Side-chain swaps in a minibinder against a NifU-like protein

The target is a NifU-like protein from the Terrabacteria group, or possibly one domain of it: MRDEARLEQMRSTLAADGYHLSVTENDSGYDVRITADPEACADCLVPKKVLASMLEPILGVGADAIRLTYPSDVEAAETPSA

The starting minibinder has 91 residues: NELSKEELKRIFLEVGREKERRLRELFEASEYGTEEDFEFFRRAMRNALGHFIEKMFNAKDYKKRMRLLASFIRNMNLILDFVEFFLKRLQ

Folding the sequences together gives this model.
Amino acid sequence: MRDEARLEQMRSTLAADGYHLSVTENDSGYDVRITADPEACADCLVPKKVLASMLEPILGVGADAIRLTYPSDVEAAETPSA
Amino acid sequence: NELSKEELKRIFLEVGREKERRLRELFEASEYGTEEDFEFFRRAMRNALGHFIEKMFNAKDYKKRMRLLASFIRNMNLILDFVEFFLKRLQ
């Protein structure tokens, strides 16, 4: 069972800066997506590893079972290093 | 009256040092926190610091730079809140 109180705390903190947290359970874990309002800073979040570590005890799974999508992933995907 | 990028960088660094001191305090007060876990969160704070400083230097106006500072402080406090939760779970 996931920790709804801690999840709501994280959601509320993110919402203050214009980010929206979406958590969807899948067969092997969770899909966690953060989107940003148009006026929010799309890349003003801590690195994914940090957020995934925080989500582990909240969701009751290891970080390898969390697929985390940041608002900046769209920008990173458009300019791959190769 | 607006702070220069260099003055803002000093503020980011000072905030980073204060939050890292708080991180150390939390781990020293914890019976169960390990050096490995401390180093993980210290590195997370330093990675965020570098990320936000880079974005501040690349920001197009002063309003964005001030928003980045506020966001950085909020992100560091989020990490510290989580560290308290993490350390309590080890008990």

The target's site is part helix and part loop. One helical stretch carries R6, Q9, M10, T13, A16 and D17, and another carries V50, S53, M54, P57 and I58. Loops supply D3 and the run from C41 to P47. The starting binder has no reliably modelled position on the target. It is our first baseline, the best design so far, against which each mutant is judged. Plausible as they may look, all structures and outcomes here are computed, not measured.

1. What happens with F52->Y + I79->F, on the binder's second and third helices? The mutant comes out far ahead in the prediction, and now takes up a defined position. Y52 hydrogen-bonds to the backbone of target C44 and rests against C44 and V46, while F79 lies on target V50 and M54. A hydroxyl suits exposed loop backbone, and an aromatic ring suits a nonpolar patch, though we cannot divide the credit between them. Both swaps enter the baseline.

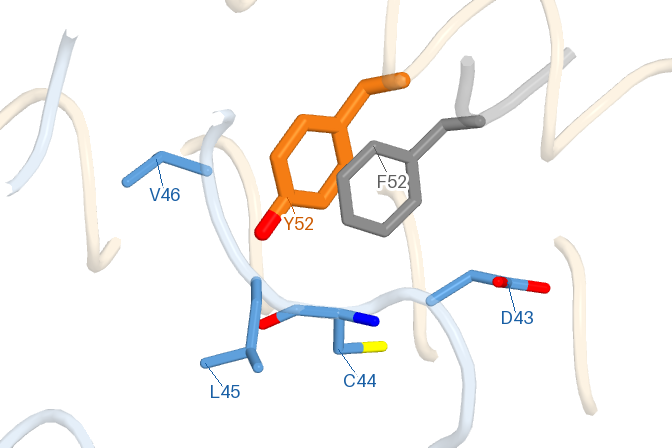
F52->Y beside target D43, C44, L45 and V46, with the old side chain gray, the new one orange and target residues blue. In every panel, a dashed line is a polar contact in that particular model; the description keeps to bonds found in a majority of the models.

2. How does S71->R, on the third helix, fare? It is strongly disfavored by the calculation. The baseline's serine sits against target C44 and hydrogen-bonds to that residue's backbone and to target D17. With arginine, the binder cannot be placed reliably. Pairing with D17 is chemically conceivable, but the long side chain probably does not fit where serine does. S71 stays.

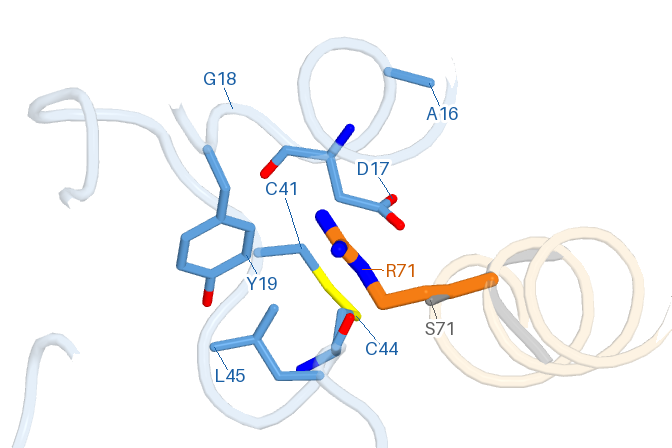
S71->R overlaid on the baseline pose, near target D17, C41, C44 and L45.

3. What do you expect from F79->I + F85->E, both on the third helix? The pair is predicted to destabilize the complex greatly. In the baseline, F79 covers target V50 and M54, and F85 meets target D3, R6 and P57; the mutant has no dependable arrangement. Returning to isoleucine may underfill the nonpolar patch, while glutamate removes a ring and brings negative charge near target D3. Either could be responsible, and neither is kept.

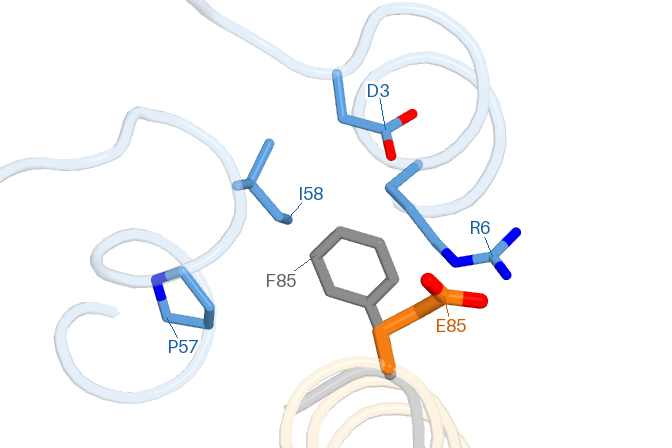
F85->E superimposed on the baseline pose, with target D3, R6, P57 and I58.

4. Suppose two third-helix side chains grow, with N75->R + F79->W: what then? The mutant underperforms in silico by a wide margin. N75 ordinarily touches target V46, close to where F79 meets target V50 and M54. After the swaps, the docking becomes uncertain. Crowding in the middle of the interface is a reasonable inference, although we cannot assign it to one residue. The baseline stands.

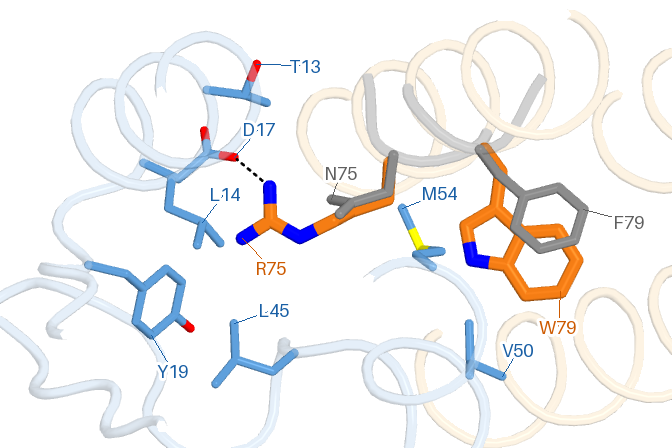
N75->R + F79->W among target T13, L14, D17, V50 and M54.

5. And N75->Y on its own? It comes out plainly behind in the prediction. Tyrosine preserves asparagine's contact with target V46 and also reaches target T13 and L14. Elsewhere, however, binder S71 loses its hydrogen bond to the backbone of target C44. The ring may nudge the helix away from the loop, so that added packing costs a well-placed polar contact. We keep N75.

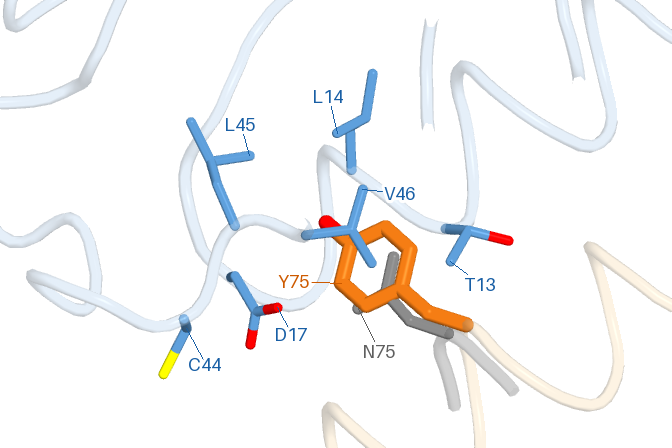
N75->Y with target T13, L14, C44 and V46.

6. Where does R67->H + F85->L, toward opposite ends of the third helix, leave us? It is predicted to weaken binding substantially. Baseline R67 leans on target C41, and F85 on target D3, R6 and P57. No trustworthy placement emerges for the mutant. Both replacements are smaller and may fall short of those surfaces, but their separate effects are unknown. Neither goes forward.

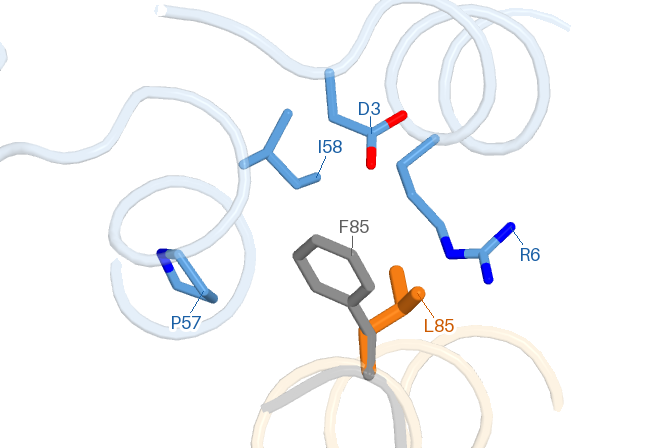
F85->L set on the baseline pose, beside target D3, R6, P57 and I58.

7. Over on the second helix, what does H51->M do? The calculation disfavors it heavily. Histidine hydrogen-bonds to the backbone of target D43 and L45 and lies against P47, whereas methionine makes no persistent contact. Binder K64 also lets go of target C41 and A42, and binder F82 of target R6. Histidine's ring nitrogens thus seem to help align the whole interface, a job for which methionine is poorly equipped. H51 remains.

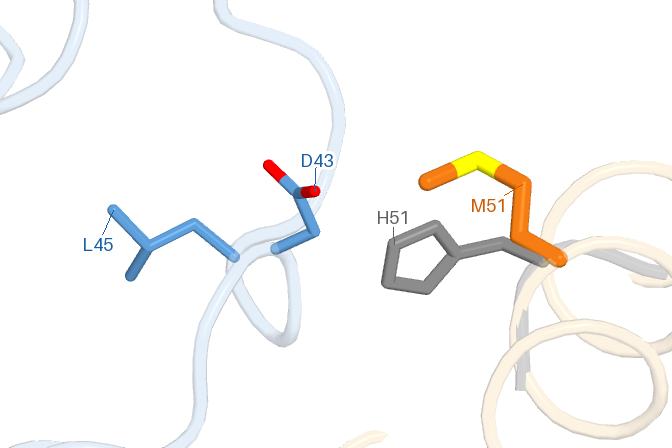
H51->M near target D43 and L45, with the old binder overlaid on the new pose.

8. What about H51->K + K64->E, on the second and third helices? This mutant falls far behind in the prediction. In the baseline, H51 bonds to the target loop, while K64 touches target C41 and hydrogen-bonds to the backbone of A42. The mutant's position is unresolved. Lysine can donate hydrogen bonds but lacks histidine's compact geometry, and glutamate may be repelled by target D43. Both are possible causes, and the baseline is unchanged.

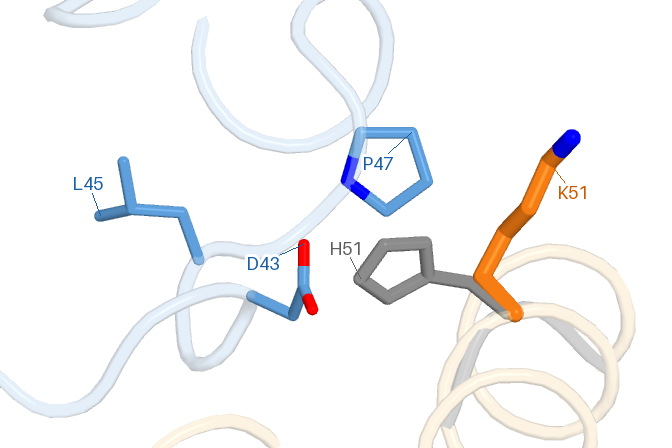
H51->K placed on the baseline pose, with target D43, L45 and P47.

9. How would you rank Y52->F + F85->R, again spanning those two helices? A large destabilization of the complex is predicted. Phenylalanine lacks the hydroxyl that presumably links Y52 to the backbone of target C44. Arginine replaces a ring lying on target D3, R6 and P57, and could be repelled by R6 even if drawn to D3. With paired swaps and no clear docking, we cannot isolate the cause. Both are dropped.

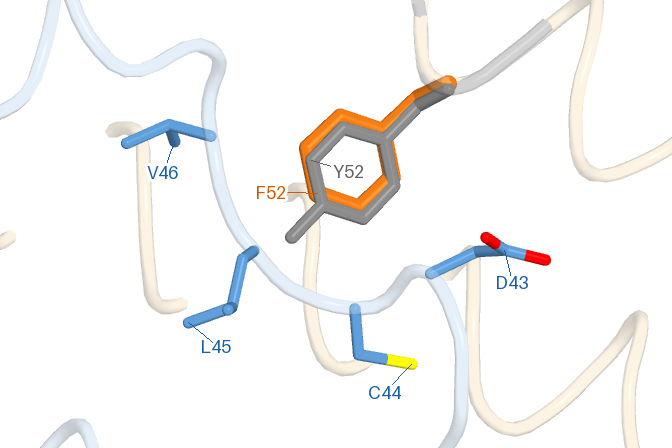
Y52->F overlaid on the baseline pose, alongside target D43, C44, L45 and V46.

10. What follows from R74->Q + N75->E, neighbors on the third helix? The pair underperforms severely in silico. R74 forms a salt bridge with target D17 and lies along T13 and A16, while N75 meets target V46. The mutant finds no convincing orientation. Removing a positive charge and adding a negative one probably makes this stretch a poor partner for the target's aspartate. We stay with the baseline.

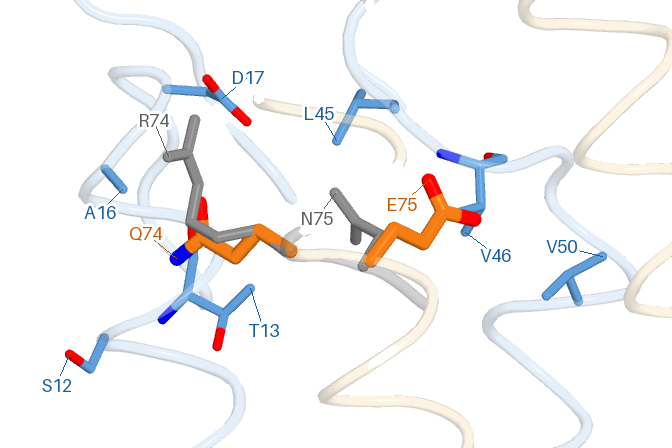
R74->Q + N75->E on the baseline pose, near target T13, A16, D17 and V46.

11. What if the third helix takes R74->H + F85->Y? Binding is predicted to weaken sharply, and the modelled placement is again unreliable. Histidine is shorter than arginine and mostly neutral, so it is unlikely to reproduce the salt bridge to target D17. Tyrosine retains the ring that meets target D3, R6 and P57, but this pairing cannot tell us whether its hydroxyl is tolerated. Neither swap is adopted.

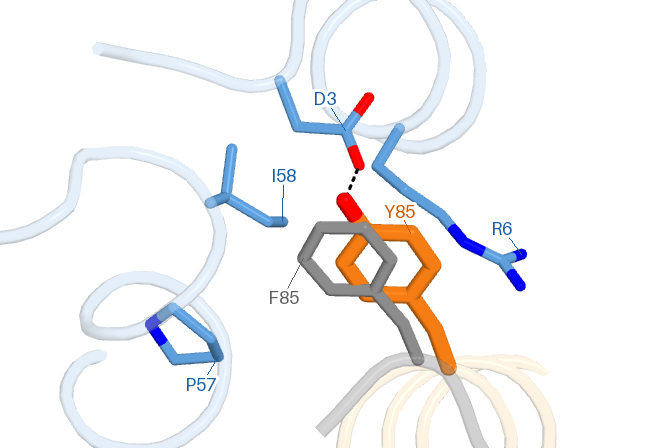
F85->Y with target D3, R6, P57 and I58.

12. How does the design respond to Y52->M + L78->Y, on the second and third helices? It comes out a long way behind in the prediction. Y52 normally bonds to the backbone of target C44, and L78 nestles among target Q9, M10, T13 and M54. The mutant settles into no definite position. Methionine cannot stand in for the hydroxyl, and tyrosine may be too bulky for leucine's space; either might matter. The baseline holds.

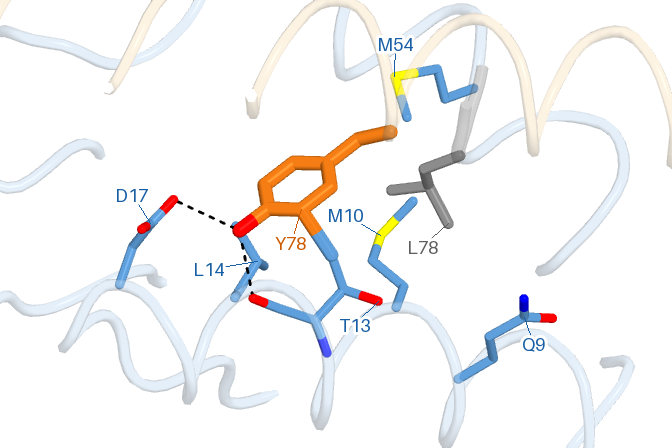
L78->Y surrounded by target Q9, M10, T13 and M54.

13. What comes of a tyrosine on each of those helices, K55->Y + R67->Y? The combination is strongly disfavored by the calculation. Baseline K55 lies against target D43 and forms a salt bridge with it, while R67 touches target C41. With the tyrosines, no credible complex emerges. Losing the charge pair is one likely cost, and stiff rings may follow the loop less readily than flexible chains. K55 and R67 are retained.

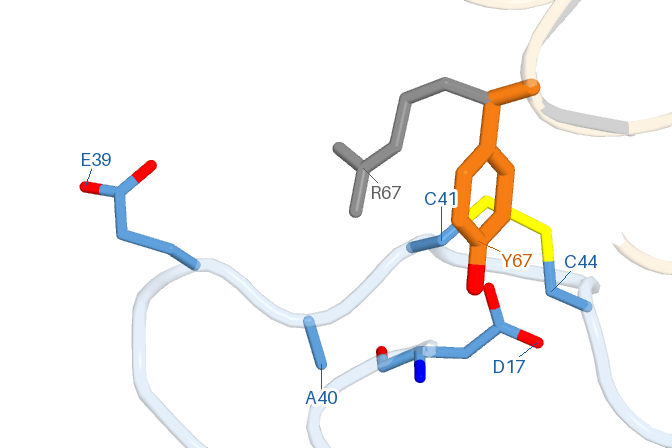
R67->Y superimposed on the baseline pose, near target D17, E39, C41 and C44.

14. What is your guess for L78->D + F79->Y, side by side on the third helix? The mutant is predicted to destabilize the complex greatly. Where leucine meets target Q9, M10, T13 and M54, aspartate only grazes T13. Y79 still covers target V50 and M54 and adds a hydrogen bond to S53. Other contacts appear too: binder Y52 bonds to the backbone of target V46, binder K64 forms a salt bridge with target D43, and binder F82 reaches target P57. Yet binder H51 and K64 lose their backbone hydrogen bonds. Those losses, with a charge in place of leucine's packing, apparently outweigh the gains. Neither swap survives.

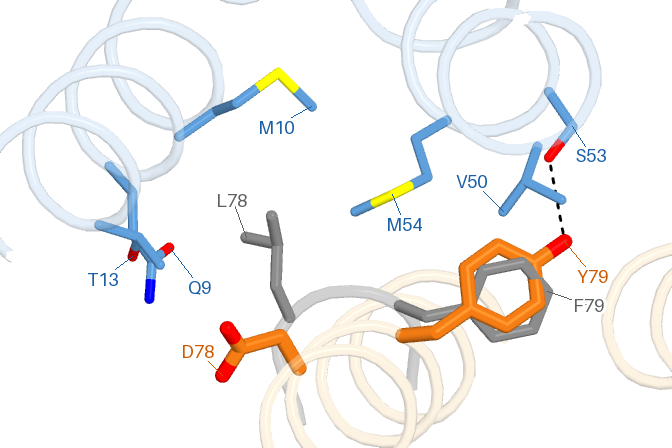
L78->D + F79->Y facing target M10, T13, V50, S53 and M54.

15. A turn farther along that helix, what does F82->I bring? It is predicted to strengthen binding by a large margin. Phenylalanine contacts target R6, M10, M54 and I58; isoleucine gives up M10, keeps the others and picks up P57. Binder N47 and A48 now reach target V50, although binder F85 loses target P57. The smaller, branched side chain may let the helices seat more snugly. I82 joins the baseline.

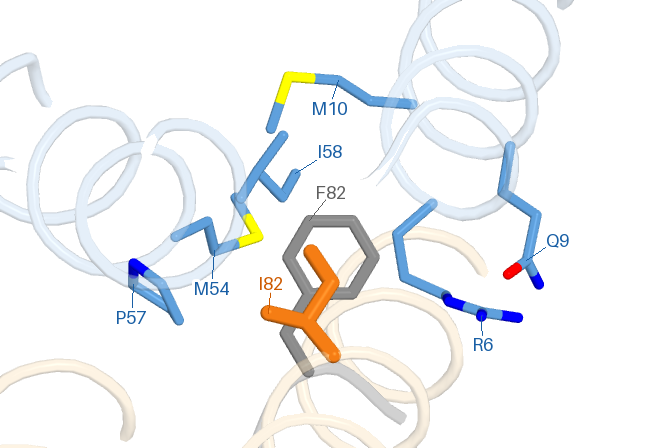
F82->I amid target R6, M10, M54, P57 and I58.

16. And what of F40->S, on the second helix? It comes out about level in the prediction. Phenylalanine rests on target S53, while serine has no lasting partner. Meanwhile, binder N47 gains target P47, and binder F85 regains target P57. These contacts may compensate, or the ring may contribute little in the first place. The baseline keeps F40.

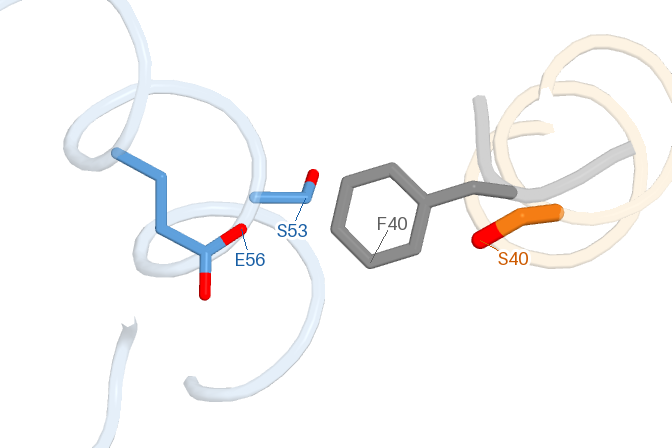
F40->S next to target S53 and E56.

The best design overall is mutant 15, which carries F52->Y + I79->F + F82->I and far outperforms the start in silico: NELSKEELKRIFLEVGREKERRLRELFEASEYGTEEDFEFFRRAMRNALGHYIEKMFNAKDYKKRMRLLASFIRNMNLFLDIVEFFLKRLQ

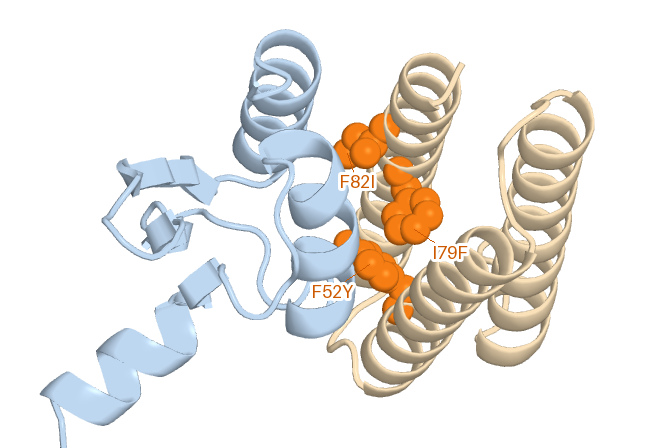
The whole final complex, with the target pale blue, the binder pale orange and the side chains changed from the start as orange spheres.

So what does this target want from a binder? Along the target loop, the predictions favor well-placed hydrogen bonds to the backbone, supplied by binder H51, Y52, K64 and S71. Single swaps support histidine at 51 and a small polar residue at 71 most directly. They also favor keeping positive charges opposite the target's acids, with binder K55 at target D43 and binder R74 at target D17, though that evidence comes from paired swaps.

Against the target helices, the predictions favor nonpolar side chains of matched size: binder L78 by target M10 and M54, binder F79 over target V50 and M54, and isoleucine in preference to phenylalanine at binder position 82. Binder F85 is worth retaining, although it is never changed alone, while F40 appears dispensable. The calculations argue against bulk at binder positions 71 and 75 and, less directly, against new acidic residues on the contact face. They also warn against gaining contacts at the expense of the existing hydrogen bonds to the target loop.